A binder to this site on a histidine kinase from Paracoccaceae faces a mixed chemical problem. It must cover nonpolar patches on helices, satisfy the backbone of an exposed strand and accommodate the charged side chains around them. All structures and effects described here come from computation, not from experiment.

Target sequence: MLVSQILKNKAAGIVTIGPKATLREVVDLLSTRRIGAVVVSTDGKKVKGIVSERDIVRELGRAGPEALNQPVEKVMTRAIYGCAPGDNTDTVLETMTTRRFRHMPVMEDNVMVGFISIGDVVAARLSELQMEKDALTGMIMGN

Starting minibinder: PSGIRVYTADGIADPAAVKQDFDDDDREFRAVDAFRVGARLRRRSPGFSLDDLVDRVLDAYRQ

In silico complex, binder last:
Amino acid sequence: MLVSQILKNKAAGIVTIGPKATLREVVDLLSTRRIGAVVVSTDGKKVKGIVSERDIVRELGRAGPEALNQPVEKVMTRAIYGCAPGDNTDTVLETMTTRRFRHMPVMEDNVMVGFISIGDVVAARLSELQMEKDALTGMIMGN
Amino acid sequence: PSGIRVYTADGIADPAAVKQDFDDDDREFRAVDAFRVGARLRRRSPGFSLDDLVDRVLDAYRQ
Repeated sequence: MLVSQILKNKAAGIVTIGPKATLREVVDLLSTRRIGAVVVSTDGKKVKGIVSERDIVRELGRAGPEALNQPVEKVMTRAIYGCAPGDNTDTVLETMTTRRFRHMPVMEDNVMVGFISIGDVVAARLSELQMEKDALTGMIMGN
Repeated sequence: PSGIRVYTADGIADPAAVKQDFDDDDREFRAVDAFRVGARLRRRSPGFSLDDLVDRVLDAYRQ
């Protein structure tokens, strides 16, 4: 299964936030959207960074509640693994697990065209295995 | 061969630019759980504020 197939099944729109947004605004966005990370971008196409629940929690632990007033660009991860629409989801899942990250932008010519989580990849893989099981059942039933 | 690359604001970068986070701090795990519980409470209860969520996270570090 290709990454592009995951993107077809996702809802429209990539959730982003501007680099000058505060950590308070990020906490609000993560908690209300039920997402674990958000892309930092000025134009929704160029990736400046990613900020996750863990990044925010760590900063709160380090700096206390005053951390919420900091701009997200101060805290975000700037060097990020990204994949392509033509990548195999097995390779993406392996990279997420071995490199210990849960989110990956999907990139085409240095432009973000999607944003996927490890949950998205697992769900797609489970669906693929179910379709393969159904195909094998059809062959056995003499179809 | 994958199309997996490391990206920065300046373009494609060396994989060495990625910082590895190997800290398995128990306080951090509890604080992430507190964040997620607080987020769920906030979605289900209009009276549960963002400040209440933050207080849960900070309390997890004080244990």

The binder begins with a short strand paired against the target's I80–G82, an acidic loop near the target's R54, R58 and R100, and two helices lying across the helical face. Each step swaps binder residues in the working design, the best so far, and is judged against it.

Q: What happens with D23→E/L53→H, in the acidic loop and second helix?

A: Predicted affinity is much lower, and the starting binder stays. D23 hydrogen-bonds through its backbone to target R54, and L53 rests against target V27, but the variant cannot be placed reliably. A polar histidine may suit that nonpolar spot poorly, though this step cannot separate the swaps.

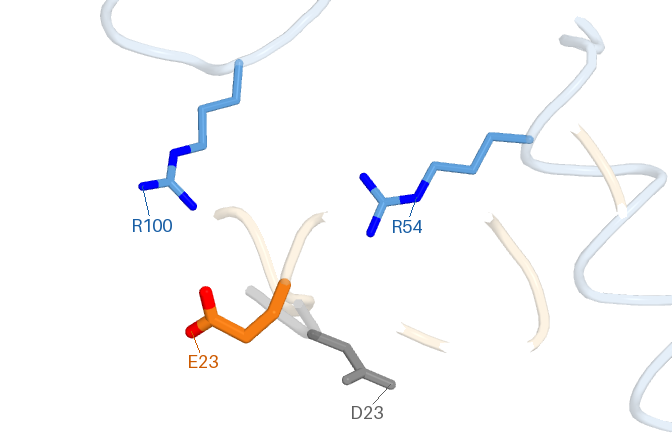
D23→E near target R54 and R100, with the variant laid onto the earlier pose; the old side chain is gray, the new one orange and target residues blue. Dashes in these pictures mark polar contacts in a single prediction; the discussion ignores those that don't recur across predictions.

Q: How does L50→I, in the second helix, fare?

A: It comes out ahead in the prediction and becomes the working design. Both side chains lie against target R24, V27 and D28. Elsewhere, the binder loses D23's backbone hydrogen bond to target R54 and D24's salt bridge to target R100. These contacts do not explain the gain, although isoleucine's earlier branch may fit the surface better.

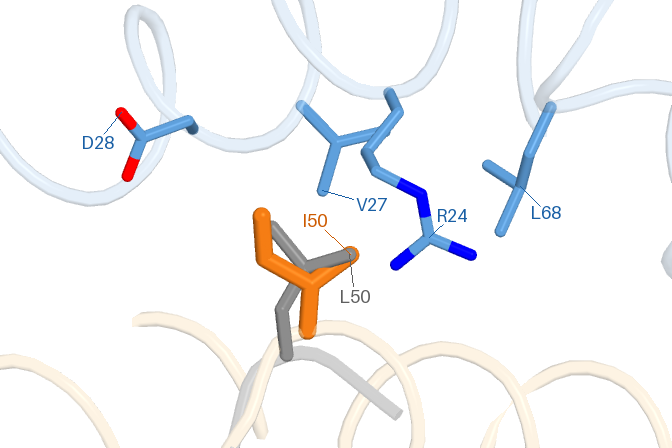
L50→I beside target R24, V27, D28 and L68.

Q: What follows from F22→D/R42→Y, in the acidic loop and first helix?

A: The pair is predicted to strengthen binding, and both swaps join the working design. F22 only grazes target R54, whereas D22 hydrogen-bonds to it through the backbone. Y42 replaces a salt bridge to target D28 with a hydrogen bond and lays its ring against target D28 and S31. Binder V54 also gains contact with target P65, while binder F35 leaves target L30. Extra negative charge near arginines and broader ring contact are both plausible benefits, so neither swap can claim the credit.

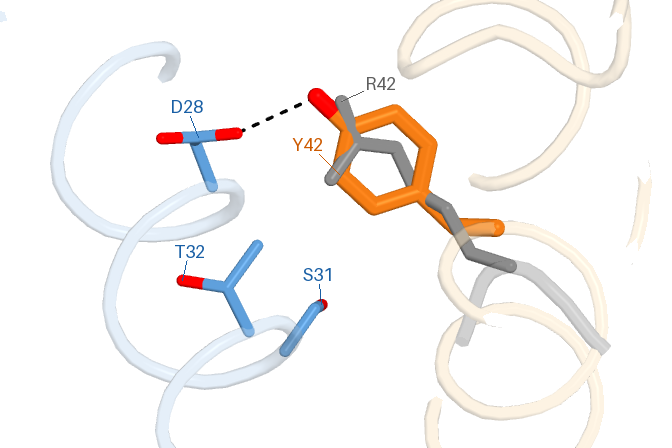
R42→Y beside target D28, S31 and T32.

Q: What about A39→V in the first helix?

A: Predicted affinity is lower, so alanine stays. Valine still touches target S31, but binder R43 loses its hydrogen bond to that residue's backbone and its contact with target T32. Binder L53 also leaves target V27. The bulkier side chain probably holds the helices apart, which a new contact between binder I50 and target L68 does not offset.

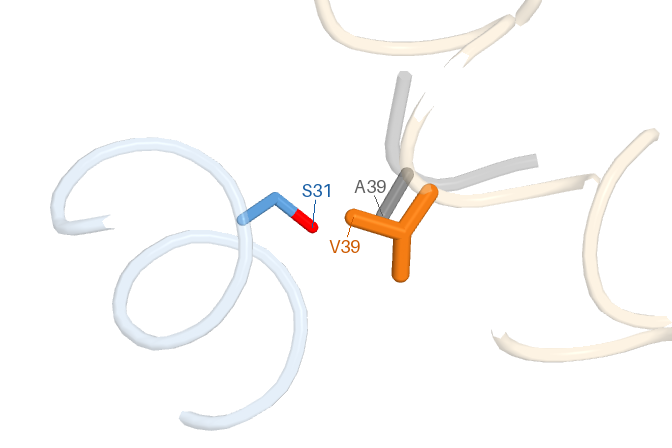
A39→V beside target S31.

Q: What does V54→Q do in the second helix?

A: This swap is predicted to be severely damaging and is dropped. Valine sits against target L60, P65 and L68, while glutamine finds no lasting partner. The binder shifts, its E28 giving up target R54 and R58 for R102, and its F29 meeting target T97 and R100. A polar amide seems a poor replacement on this hydrophobic patch.

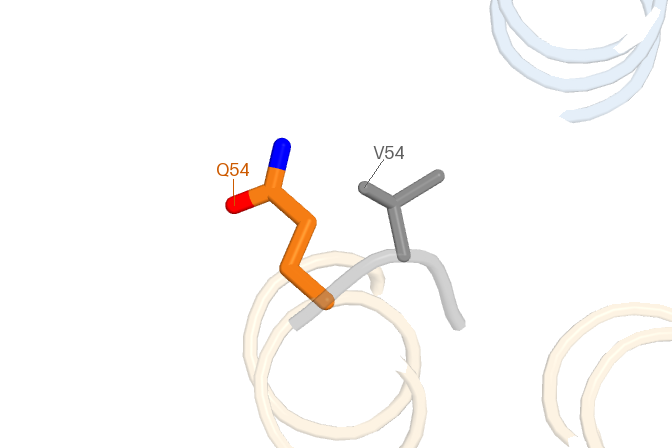
V54→Q, with the old binder laid onto the new pose.

Q: And F35→Y in the first helix?

A: It is predicted to be tolerated, with no clear gain, so F35 remains. Either ring contacts target V27, E53 and V57, and the variant adds contact between binder I50 and target L68. The shared ring apparently does the work, with the hydroxyl contributing little.

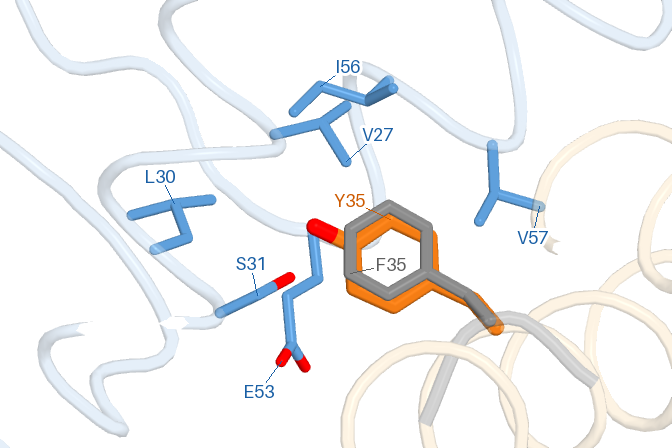
F35→Y among target V27, L30, S31, E53, I56 and V57.

Q: How does V6→T, in the binder's strand, compare?

A: It comes out behind in the prediction and is set aside. Valine nestles against target A79 and Y81, whereas threonine only brushes that stretch. The two have similar shapes, so exchanging a methyl for a hydroxyl probably costs useful nonpolar contact.

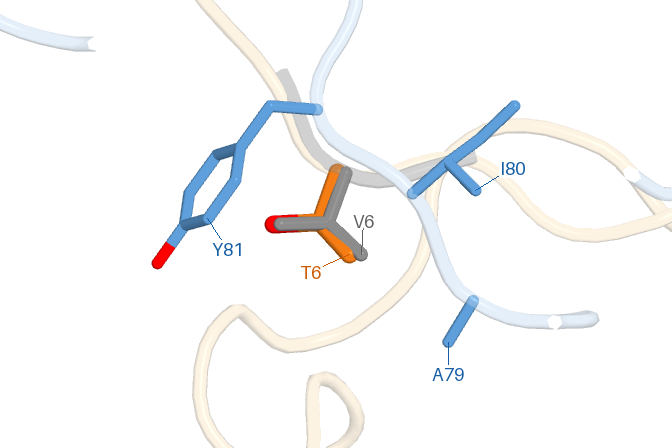
V6→T beside target A79, I80 and Y81.

Q: What is the effect of Q20→E in the long loop?

A: Predicted affinity is essentially unchanged, and Q20 stays. Neither residue keeps a steady contact with the target, so the added charge apparently has no partner to act on.

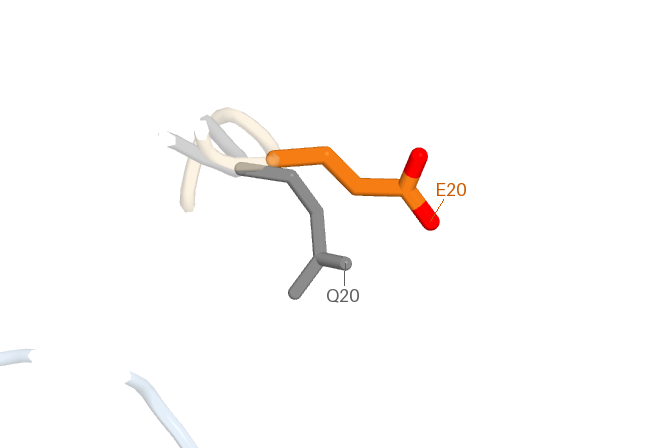
Q20→E, with no target residue close enough to draw.

Q: What about its neighbor, with D21→S?

A: The variant comes out level in the prediction and is not adopted. Aspartate forms a salt bridge with target R54, while serine merely skims target R54, R58 and R100. This bridge appears dispensable, perhaps because other acidic binder residues remain nearby.

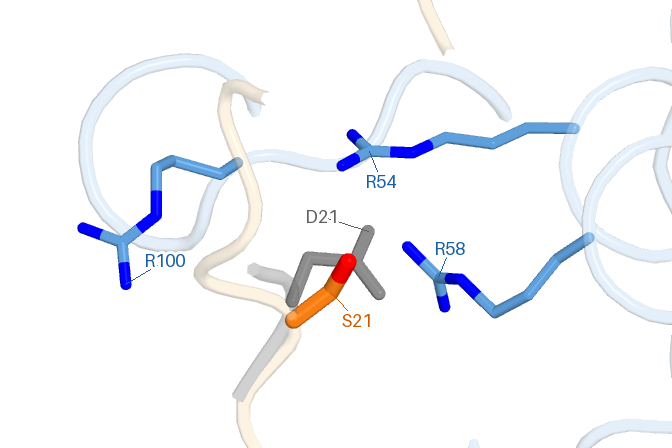
D21→S near target R54, R58 and R100.

Q: How does A17→P, earlier in that loop, fare?

A: It is predicted to weaken binding sharply, so A17 stays. Alanine just reaches target A79, while proline ends up faintly touching target R99. Binder V18 moves from target Y81 to R99, and binder D21 and E28 lose their salt bridge and packing, respectively, with target R54. Proline restricts the backbone and removes its NH group, which may reshape the loop and displace the neighbors.

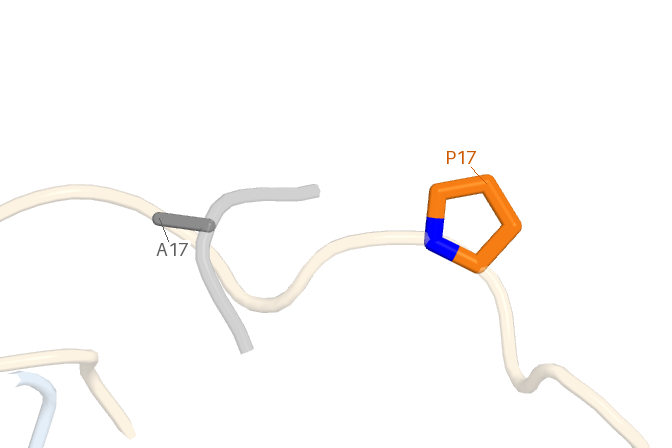
A17→P, with the old binder laid onto the new pose.

Q: What happens with R5→W in the strand?

A: Predicted affinity is far lower, and arginine is retained. Both residues make the same backbone hydrogen bond with target G82. The variant even adds contacts, from binder I4 to target M104 and binder Q20 to target R99. The contacts leave this large loss unexplained.

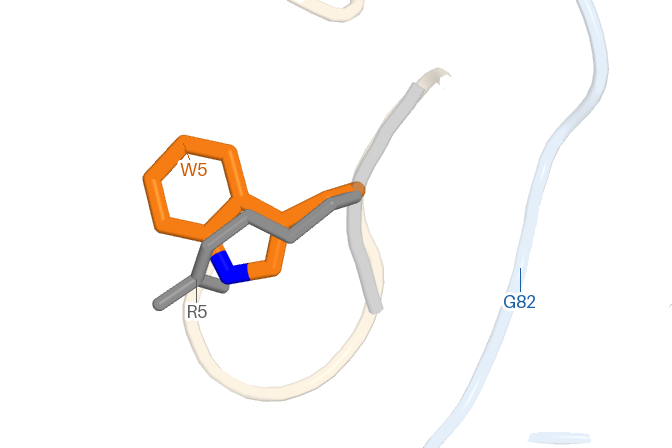
R5→W beside target G82.

Q: What comes of P1→Q/I50→L, at the N-terminus and in the second helix?

A: The pair comes out behind in the prediction and is discarded. Position 1 has no steady target contact with either residue. Leucine at 50 keeps target D28 but loses R24 and V27. Together with the earlier lone swap at 50, this points to leucine as the likelier cause.

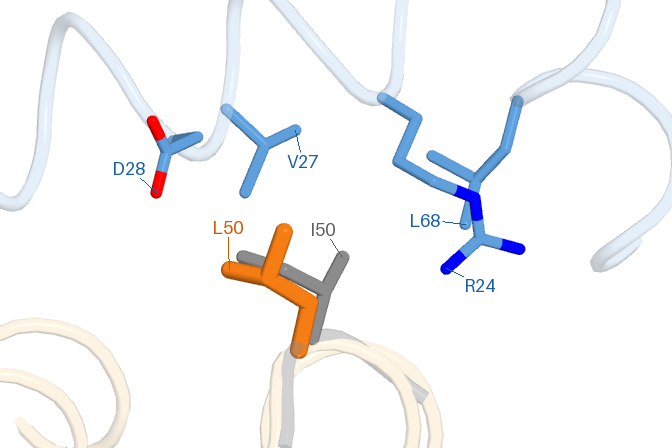
I50→L beside target R24, V27, D28 and L68.

Q: What does D23→E do on its own?

A: It is predicted to be tolerated, without benefit, so D23 stays. In the working design, aspartate forms a salt bridge with target R100, while glutamate only grazes target R54. This bridge also seems optional. The result casts suspicion on L53→H in the first step, though the surrounding design has since changed.

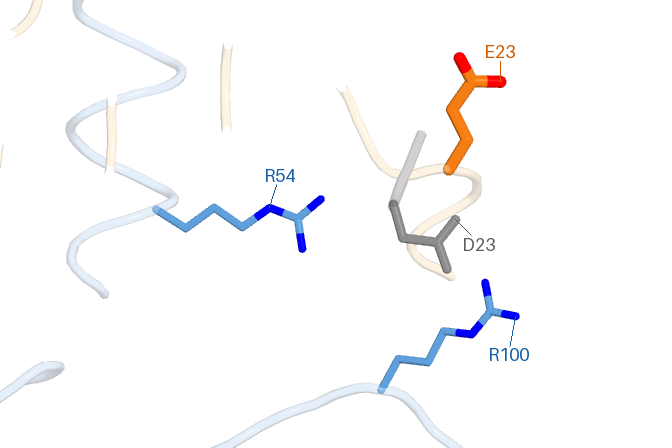
D23→E near target R54 and R100.

Q: How about P15→L/R36→Y, in the long loop and first helix?

A: Together they are predicted to be highly damaging, and neither is kept. L15 makes fuller contact with target Y81 than proline does. Y36 hydrogen-bonds to target E53 and lies against it, but arginine's salt bridge is gone. Binder D21 also loses its bridge to target R54, and binder E28 its packing there. The lost charge pairing, a loosened loop or both could be responsible.

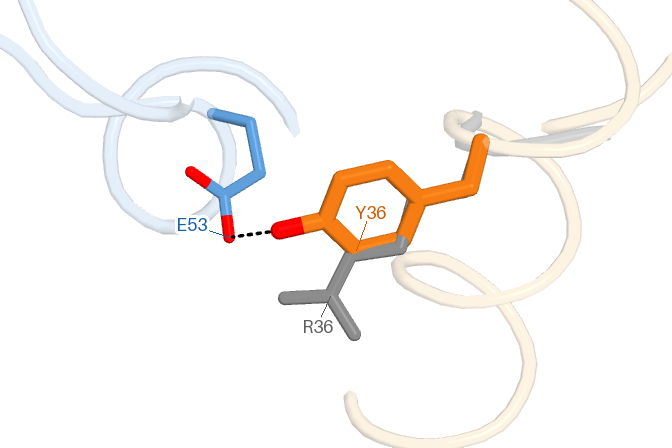
R36→Y beside target E53.

Q: What is the result of V18→I in the long loop?

A: Predicted affinity is about the same, so valine remains. Isoleucine keeps target A79 and Y81 and adds I80, but binder V6 loses target A79. The extra carbon seems to redistribute contact without improving it.

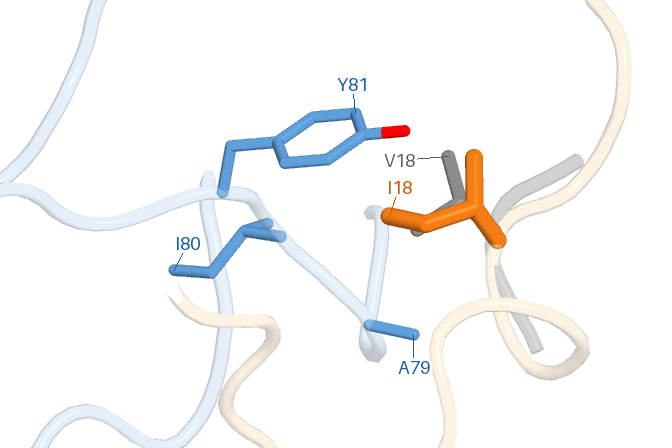
V18→I beside target A79, I80 and Y81.

Q: What happens with D22→Y/I50→L, in the acidic loop and second helix?

A: The variant falls far behind in the prediction and is dropped. D22 has a backbone hydrogen bond to target R54, and binder I50 covers target R24, V27 and D28, but the variant has no dependable pose to compare. Losing the acid may compound the cost of leucine. Still, the starting binder has both an aromatic residue at 22 and L50, so the size of the loss is hard to explain.

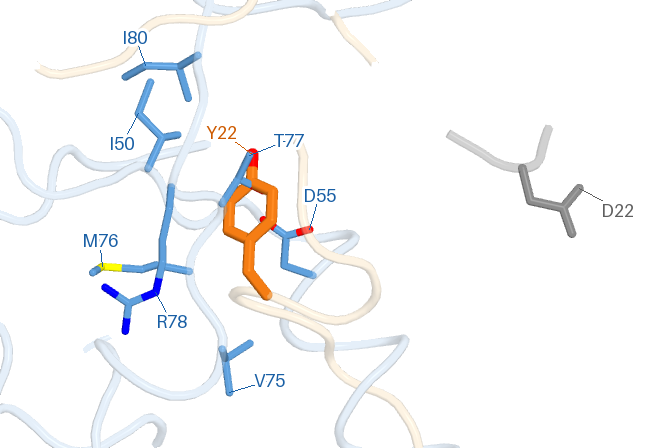
D22→Y near target I50, D55, V75, M76, T77, R78 and I80, with the variant laid onto the earlier pose.

The best design overall carries F22→D/R42→Y/L50→I. Its interface is modelled with confidence, and its predicted affinity is much higher than that of the starting binder.

Final minibinder: PSGIRVYTADGIADPAAVKQDDDDDDREFRAVDAFRVGARLYRRSPGFSIDDLVDRVLDAYRQ

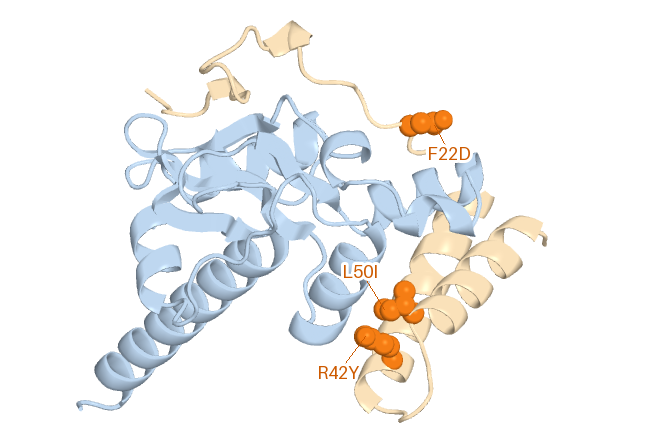
The final complex, with the target pale blue, the binder pale orange and side chains that differ from the start as orange spheres.

The predictions favor a binder that joins strand pairing to close nonpolar contact. Binder R5 and Y7 pair with the target's backbone at G82 and I80, with I4 packed alongside and nonpolar side chains at 6 and 18 covering target A79 and Y81. On the helical face, the binder does best with an aromatic ring at 35, small alanine at 39, isoleucine at 50 and hydrophobic valine at 54 against target L60, P65 and L68. D22 and Y42 are favored as a pair.

Among charged binder residues, E28 pairs with target R54 and R58, R36 with target E53 and D51 with target R24, though none is tested alone. The bridges from binder D21 and D23 each appear expendable. The predictions argue against polar replacements at binder positions 6 and 54, added bulk at 39, proline at 17 and tryptophan at 5, and less certainly against histidine at 53 and the P15→L/R36→Y combination.